Target: a methyltransferase from Heliobacteriaceae (the sequence may cover only one domain of it).

Target sequence: MIFADWLPDAYRVLKPGGALYCYTRWDVYPQWHQRIAQLFTVKNCIIWSKNGGGMGDLRGQYSPSHEFLIFTTKGRHILNGKRISDVWPVARDAAAHHVHPTQKPVKLAETIIAKSSNPGDTVLIPFCGSGSDCVAAKKLGRRFIAFDVEQRYIDAAIKRVELVA

Starting binder, a 67-residue minibinder: MKIIILKIDDLSFSENPEAVKDLIKAFEKMYRKMKEHNKKKGDSPDSPDFRGDFFGLIFVNLRDLDD

Structure prediction before any mutation:
């Protein structure tokens, strides 16, 4: 089950040529694809190929080693720089390896933001979690709006962003 | 819901503030539904299936943010 009723509001907030990236897993990707495609163009299922497998069902499942990014556009969206594969080998964040296993690597967001925006553009991060996407935006000289409903995540994201030179 | 504007520059929604406000409300509603869903299943309201390591969004080329 997915919660996707925000998609019409997302469609209105994007310019023609805008883009939306949605992190997801293989087991909910079909529902996301179906709902997103009603309004947007789904361009890729980008595969985040992790370094090393996860736990999962140890006896009944191969070791889970990837997640997805759904690259979605409103009309024609032009990617910056050299053309790259839609399979992104990015190791788990070292901090997530030690303390916070749910934290996404900043590198994922850096790739997204560099490929889909220009310096000075504003990036919207409506579910910012531990702040990896915010860190990436600041590192690349983008403006951003980020929010979350959990004060602990907001506090963590602020601290991480403040450490970026 | 708490909006974080992490400062690089001031942001303005002067031309279409309703669109951004509606999107924020839609996410507040989504988060509430996610918590209720996890509670009905007997899971934590912060179940990994709906939090942090499962879901994330990045939007680029937004209306009324180019001021």
């Amino acid at each position: 089950m997915i919660f996707a009723d925000w998609l019409p509001d997302a469609y209105r907030v994007l310019k023609p040529g805008g883009a939306l990236y949605c992190y997801t897993r293989w087991d909910v990707y079909p529902q996301w694809h179906q709902r997103i495609a009603q309004l947007f163009t789904v361009k890729n299922c980008i595969i985040w190929s992790k370094n090393g497998g996860g736990m999962g069902d140890l006896r009944g499942q191969y070791s889970p080693s990837h997640e997805f990014l759904i690259f979605t556009t409103k009309g024609r969206h032009i990617l910056n720089g050299k053309r790259i594969s839609d399979v992104w080998p990015v190791a788990r964040d070292a901090a997530a390896h030690h303390v916070h296993p749910t934290q996404k690597p900043v590198k994922l967001a850096e790739t997204i933001i560099a490929k889909s925006s220009n310096p000075g553009d504003t990036v919207l991060i409506p579910f910012c979690g531990s702040g990896s996407d915010c860190v990436a935006a600041k590192k690349l000289g983008r403006r951003f709006i980020a929010f979350d409903v959990e004060q602990r995540y907001i506090d963590a994201a602020i601290k991480r962003v403040e450490l970026v030179a | 819901m708490k909006i974080i504007i992490l400062k690089i520059d001031d942001l303005s929604f002067s031309e279409n503030p309703e669109a951004v406000k509606d999107l924020i409300k839609a996410f507040e509603k989504m988060y509430r539904k996610m918590k209720e869903h996890n509670k009905k299943k007997g899971d934590s309201p912060d179940s990994p299936d709906f939090r942090g390591d499962f879901f994330g969004l990045i939007f680029v080329n937004l209306r009324d943010l180019d001021d």

All structures here, and every gain, loss or lack of change reported, are computed estimates, not laboratory measurements.

## Variant 1: D64V

The mutation D64V, made on the starting design, is predicted to leave binding about the same, so the starting design stayed the incumbent. Residue 64 lies in the binder's C-terminal loop. D64 had no lasting contact with the target, and V64 only grazed the target's V13. A small apolar side chain making one glancing contact probably had little to add, and the aspartate had no target contact to lose.

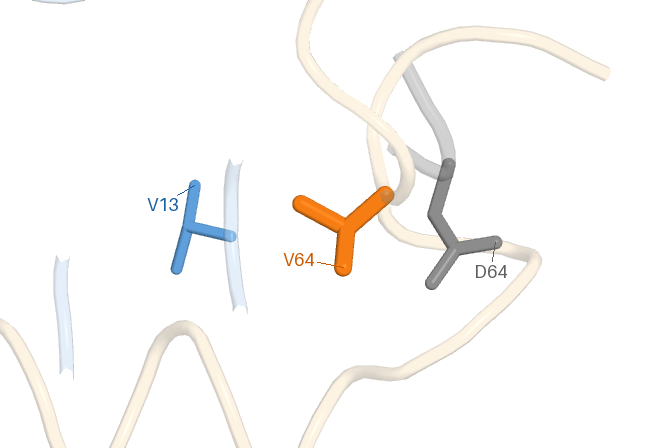
Close-up of D64V near the target's V13, with the old side chain in gray, the new one in orange and the target's residues in blue. The close-ups each come from a single predicted structure, whose polar contacts are dashed; the discussion ignores those that don't recur across predictions.

## Variant 2: I8N, A19L, V60F, L62I

This variant combined four mutations, I8N, A19L, V60F and L62I, and is predicted to bind more tightly than the starting design. It became the incumbent. In the loop after the first strand, I8 had rested on the target's F144. N8 kept that contact, added R143, and formed hydrogen bonds to the backbone of R142 and F144. On the first helix, L19 brushed the target's R12 and V13, where A19 had reached nothing.

On the second strand, V60 had touched the target's A19, S116 and V123. F60 held those and also reached Y21, I112, I113 and S117. Nearby, I62 exchanged a contact with T122 for ones with V13 and L14, keeping L124. The wider apolar contact of F60 may have contributed, but the four mutations were not separated.

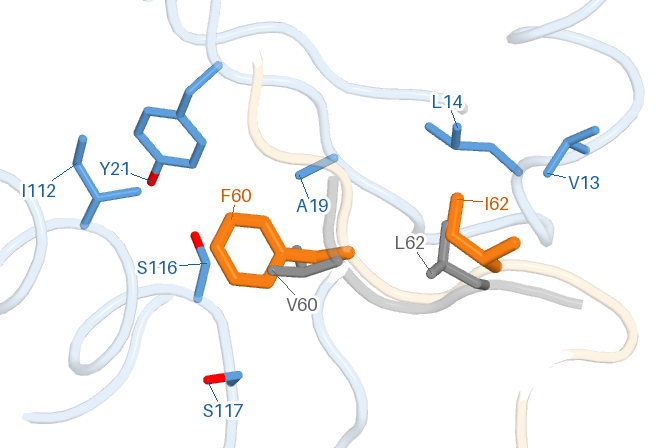
Close-up of V60F and L62I, with the target's V13, L14, A19, Y21, I112, S116 and S117.

## Variant 3: N16V

On the new incumbent, the single mutation N16V is expected to help, and it was carried forward. Residue 16 is in the loop leading to the first helix, and neither N16 nor V16 touched the target. The differences appeared elsewhere in the binder: I3 met the target's V149, Y31 gained a hydrogen bond to E150, and R51 reached F127, while F13 let go of I145. The contacts do not show how position 16 would cause these shifts, so the reason for the gain remains open.

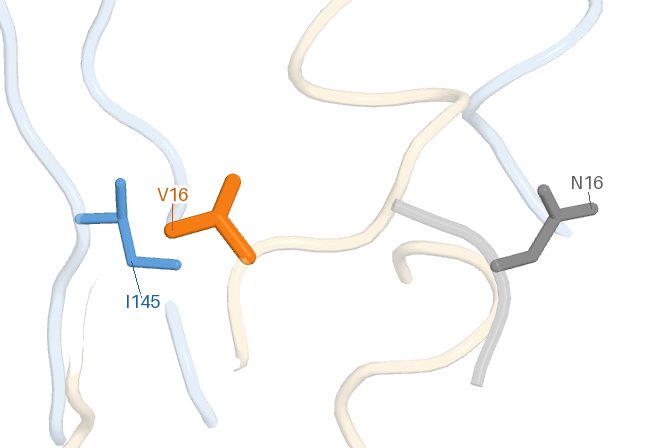
Close-up of N16V, with the old binder laid onto the new pose and the target's I145 drawn.

## Variant 4: I58Q

I58Q is predicted to be neutral, and the incumbent was kept. Residue 58 is on the second strand, where its backbone pairs with the backbone of the target's Y21. That pairing survived, as did side-chain contact with I112 and D133. Q58 gave up the contact with Y23 but gained a hydrogen bond to D133. The new polar interaction may roughly have paid for the lost apolar one.

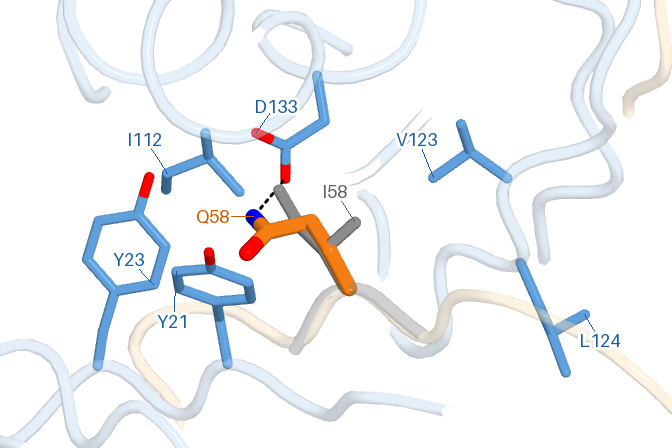
Close-up of I58Q, with the target's Y21, Y23, I112, V123, L124 and D133.

## Variant 5: N8V, D9Q, F27M, I58L

Together, N8V, D9Q, F27M and I58L are predicted to make little difference, and the incumbent stood. V8 lost both hydrogen bonds to the target's backbone at R142 and F144, keeping only a contact with F144. Q9 still lay against R143, as D9 had. On the helix, M27 held W6, P126 and F147 and added F127. L58 kept the backbone pairing with Y21, dropped Y23, and picked up I113 and V123. Extra apolar contacts may have balanced the lost hydrogen bonds, though the combined result cannot show what each mutation did.

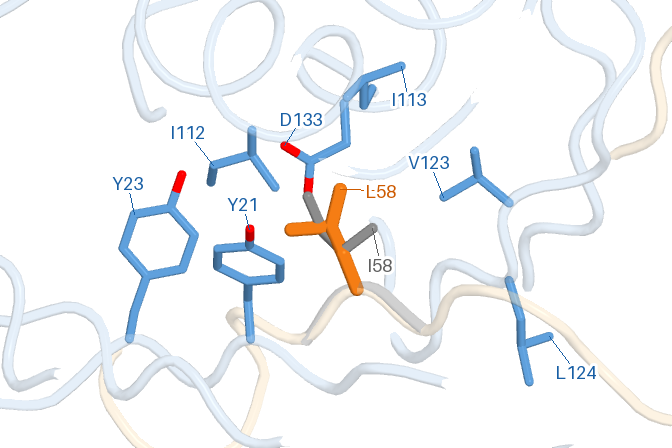
Close-up of I58L, with the target's Y21, Y23, I112, I113, V123, L124 and D133.

## Variant 6: D9I, L57F

The pair D9I and L57F is expected to help, and this variant became the incumbent. In the loop after the first strand, D9 had touched the target's R143. I9 kept that contact and added I145. On the second strand, L57 had sat against W6, C22 and P126, and F57 held all three while also reaching W32. An aromatic ring suits such an apolar, aromatic-rich patch, which may be part of the reason. Since the two mutations came together, neither can be credited alone.

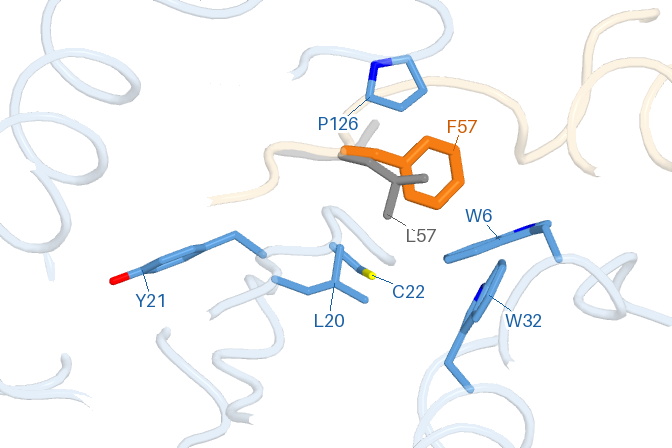
Close-up of L57F, with the target's W6, L20, Y21, C22, W32 and P126.

## Variant 7: E36K, G56Q

With E36K and G56Q, the binder is predicted to bind more weakly, and the incumbent was retained. Position 36, on the helix, touched nothing on the target before or after its charge was reversed. In the loop before the second strand, Q56 preserved the backbone pairing with the target's Y23 and even added side-chain contact with it. Nothing in these contacts accounts for the loss, and the two mutations were not tested apart.

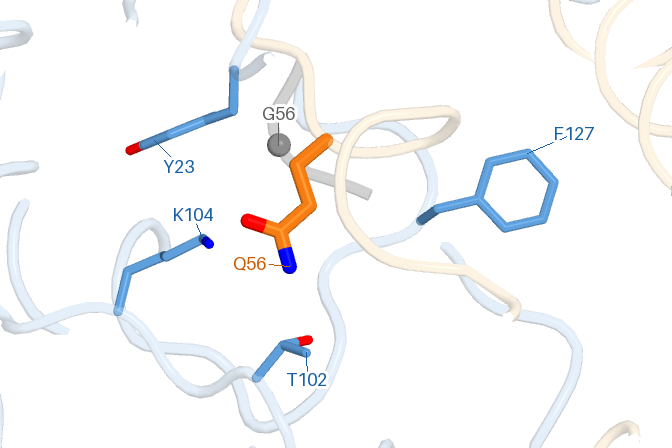
Close-up of G56Q, with the target's Y23, T102, K104 and F127.

## Variant 8: N61L

N61L alone is expected to hurt, so the incumbent did not change. N61 follows the second strand. Its backbone pairs with the target's K15, and its side chain made a hydrogen bond to the backbone of G17. L61 kept the pairing and lay against K15, G17 and G18, but leucine cannot make that side-chain hydrogen bond. Its loss is the likeliest explanation: here, more apolar contact did not make up for a missing polar partner.

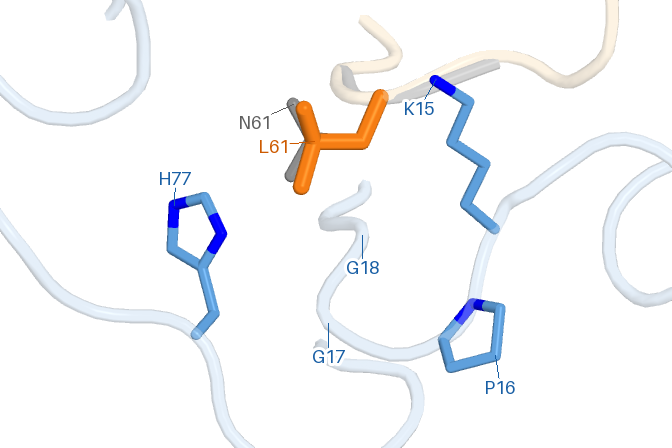
Close-up of N61L, with the target's K15, P16, G17, G18 and H77.

## Variant 9: N8P, R51F

The combination of N8P and R51F is predicted to bind more weakly than the incumbent, which stayed in place. N8 had hydrogen-bonded through its side chain to the backbone of the target's R142 and F144, and paired with F144 through its own backbone. P8 retained only a contact with F144. In the loop after the helix, R51 had formed a salt bridge with D148, a hydrogen bond to the backbone of F127, and contacts with F127 and Y153. F51 kept none of them. The loss of polar and charged interactions at both sites probably mattered, in unknown proportion.

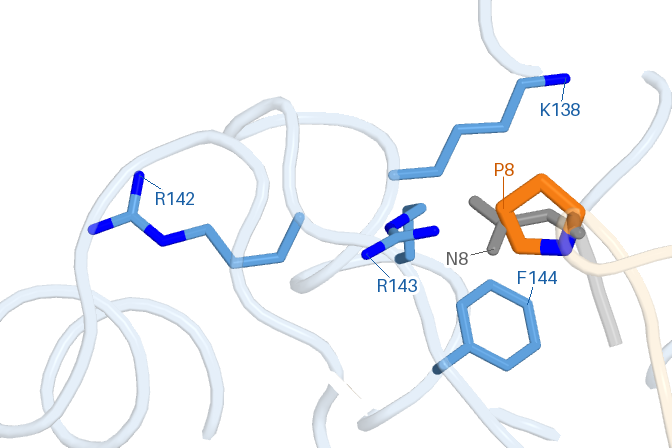
Close-up of N8P, with the target's K138, R142, R143 and F144.

## Variant 10: N8L, R51F, F60K, D66P

N8L, R51F, F60K and D66P together are predicted to weaken binding greatly, and the incumbent was kept. L8 lost the hydrogen bonds N8 had made, and F51 touched F127 but had no salt bridge with the target's D148. K60 kept the backbone pairing with A19 and gained a hydrogen bond to the backbone of S116, yet left Y21, I112, I113 and V123. P66 gave up D66's salt bridge with R143 and its hydrogen bonds to T122. Placing a charged lysine where a phenylalanine had filled an apolar site was probably costly, but four mutations share this result.

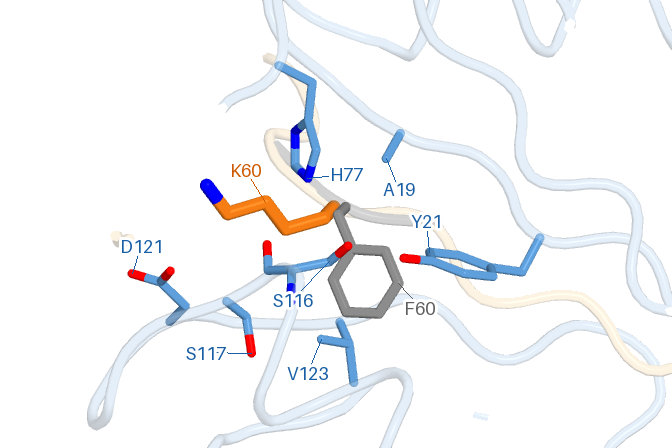
Close-up of F60K, with the target's A19, Y21, H77, S116, S117, D121 and V123.

## Variant 11: I3Y, F55Q, F57Y, F60M

The four mutations I3Y, F55Q, F57Y and F60M are together expected to hurt badly, leaving the incumbent unchanged. Y3, near the binder's N-terminus, lost I3's contact with the target's F147. Q55 swapped K104 for Y23. Y57 touched the same residues as F57: W6, C22, W32 and P126. M60 kept the pairing with A19 and most of its neighbours but no longer reached Y21 or S117. Elsewhere, I4 lost its backbone pairing with D148. Tyrosine's polar hydroxyl may sit poorly in the apolar patch around position 57, though the variant does not isolate that effect.

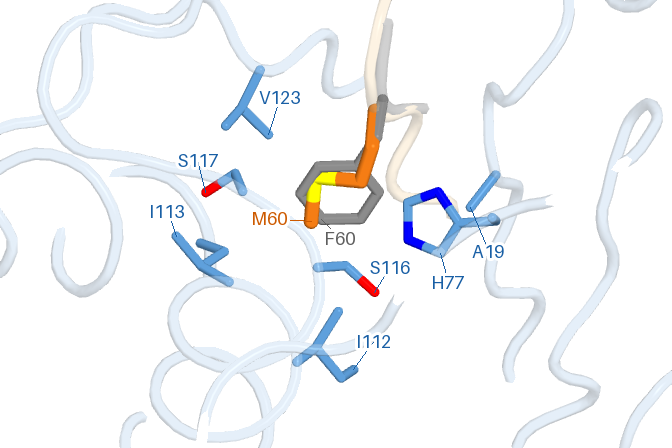
Close-up of F60M, with the target's A19, H77, I112, I113, S116, S117 and V123.

## Variant 12: N8R, I58W

N8R and I58W made a variant predicted to bind more weakly, and the incumbent remained. R8 lost N8's hydrogen bonds and came close to the target's R143, which carries the same charge. W58 held the backbone pairing with Y21, kept I112 and D133, and gained Y23, L69 and a hydrogen bond to D133. Charge repulsion at position 8 is a plausible cause. The larger contact made by W58 evidently did not rescue the pair, and W58's own effect is unknown.

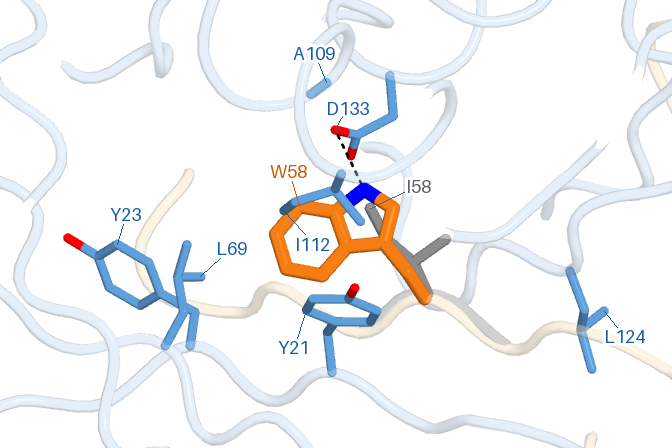
Close-up of I58W, with the target's Y21, Y23, L69, A109, I112, L124 and D133.

## Variant 13: A26P

A26P, a single mutation, is expected to hurt, so it was not carried forward. Residue 26 is within the first helix, facing the target's W6 and D9, and P26 touched the same two residues. The direct contacts therefore do not explain the drop. Proline lacks the backbone N–H that helices use for their internal hydrogen bonds, so strain in the binder's own helix is a likely reason.

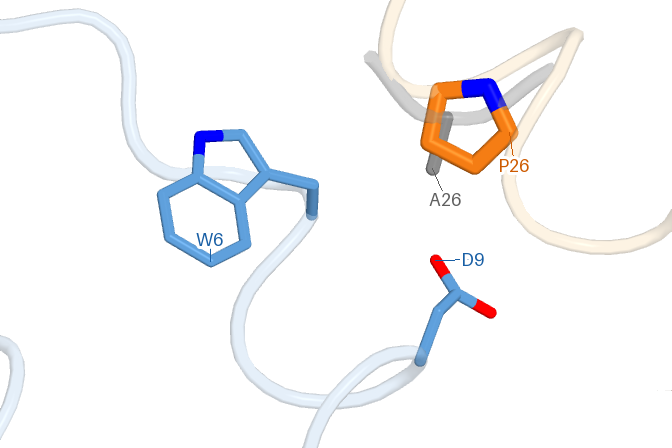
Close-up of A26P, with the target's W6 and D9.

## Variant 14: I9W

Changing I9 to tryptophan, I9W, is predicted to have no real effect, and the incumbent held. W9 kept I9's contacts with the target's R143 and I145 and added T122 and F144. Meanwhile, N8 lost its backbone pairing with F144 and D66 lost its salt bridge with R143. The broader aromatic contact may have been offset by these polar losses next door.

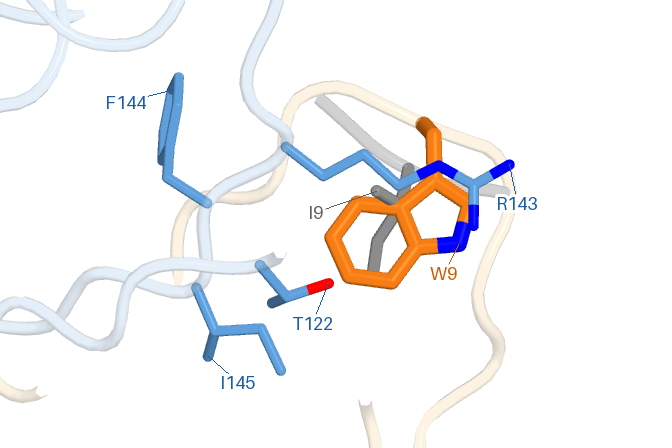
Close-up of I9W, with the target's T122, R143, F144 and I145.

## Variant 15: I5P, L11I, R51P, F59K

I5P, L11I, R51P and F59K together are predicted to weaken binding greatly, and the incumbent was kept. The modelled binder also shifted on the target. P5 and I11 lost the light contacts made by I5 and L11, and P51 lost everything R51 had made, including the salt bridge with D148. F59 had been surrounded by the target's W6, A10, L14, L20, L124 and P126, with its backbone paired to L124. K59 touched only S116. A charged side chain is a poor match for that apolar pocket, a probable but not isolated cause.

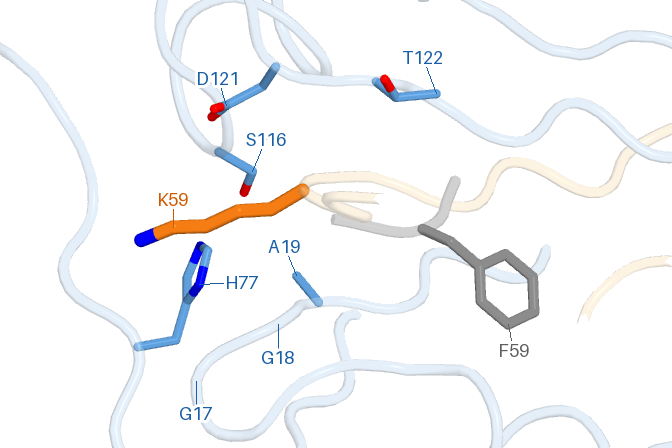
Close-up of F59K, with the old binder laid onto the new pose and the target's G17, G18, A19, H77, S116, D121 and T122 drawn.

## Variant 16: I5V

I5V is predicted to leave binding essentially unchanged, and the incumbent stayed. On the first strand, I5 only lightly touched the target's I145, A146 and F147, and V5 did the same. The two side chains are both apolar and differ little in size, which fits the neutral result.

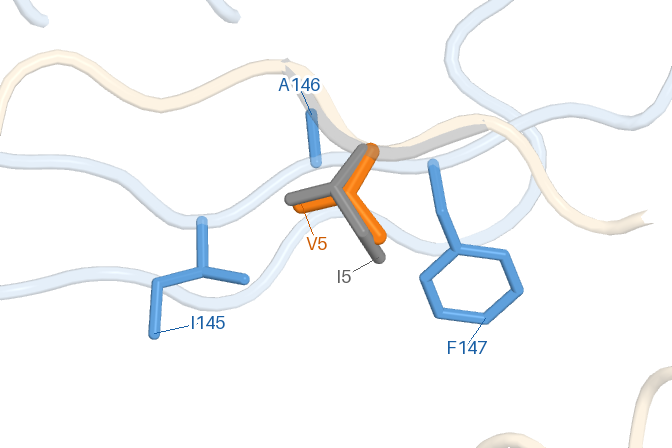
Close-up of I5V, with the target's I145, A146 and F147.

## Variant 17: I4L, K7M, A26Y, R51P

The set I4L, K7M, A26Y and R51P is expected to hurt badly, and the incumbent was not replaced. L4 kept the backbone pairing with the target's D148 and the contacts with Q151 and I154. M7 still met I145, and Y26 still met W6 and D9. P51, by contrast, lost the salt bridge with D148, the hydrogen bond to the backbone of F127, and the contacts with F127 and Y153. Losing R51's charge is the clearest candidate cause, though the other three mutations may have contributed.

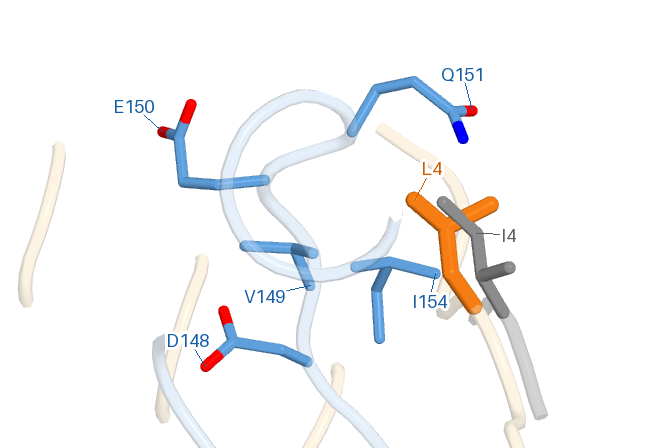
Close-up of I4L, with the target's D148, V149, E150, Q151 and I154.

## Final design

The best design was the incumbent set by variant 6, carrying I8N, D9I, N16V, A19L, L57F, V60F and L62I. It is predicted to bind far more tightly than the starting design, through an interface modelled with confidence.

Final binder: MKIIILKNIDLSFSEVPELVKDLIKAFEKMYRKMKEHNKKKGDSPDSPDFRGDFFGFIFFNIRDLDD

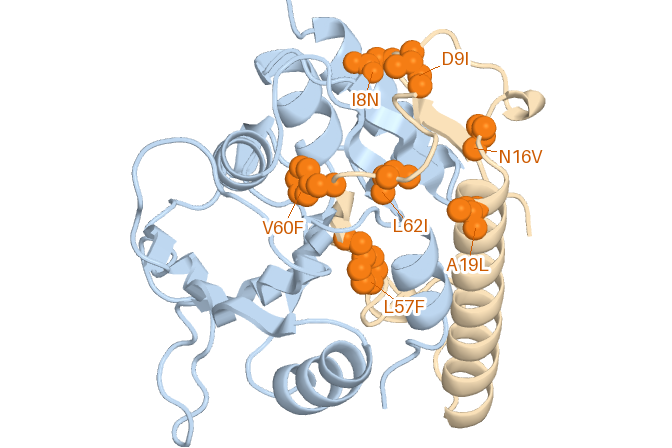
The whole final complex, with the target in pale blue, the binder in pale orange, and the side chains that differ from the start as orange spheres.

## What this target wants from a binder

The predictions favor a second strand rich in phenylalanine. F57, F59 and F60 cover apolar target residues including W6, L20, W32, L124, I112 and V123. Variants with lysine at 59 or 60, or with Y57 and M60 together, fared much worse, always alongside other mutations. Position 58 is more tolerant: glutamine was neutral alone and leucine neutral in a group, while tryptophan appeared only in a weaker pair.

Polar side chains are favored where the target offers backbone partners or charge. N61 has the clearest support, since leucine alone was predicted to hurt. N8 suits the backbone at R142 and F144. Proline, leucine and arginine there all came in weaker combinations, although valine came in a neutral one. R51 answers D148, and all four variants that replaced it were predicted to be weaker, never with R51 changed alone. At position 9, beside R143 and I145, isoleucine and tryptophan scored alike.

The predictions advise against proline at position 26 in the helix, and against putting charge into the apolar strand sites. Swaps at lightly touching positions, such as I5V and D64V, promise little. N16V is a reminder that a residue far from any contact can still matter in the predictions, for reasons the contacts do not reveal.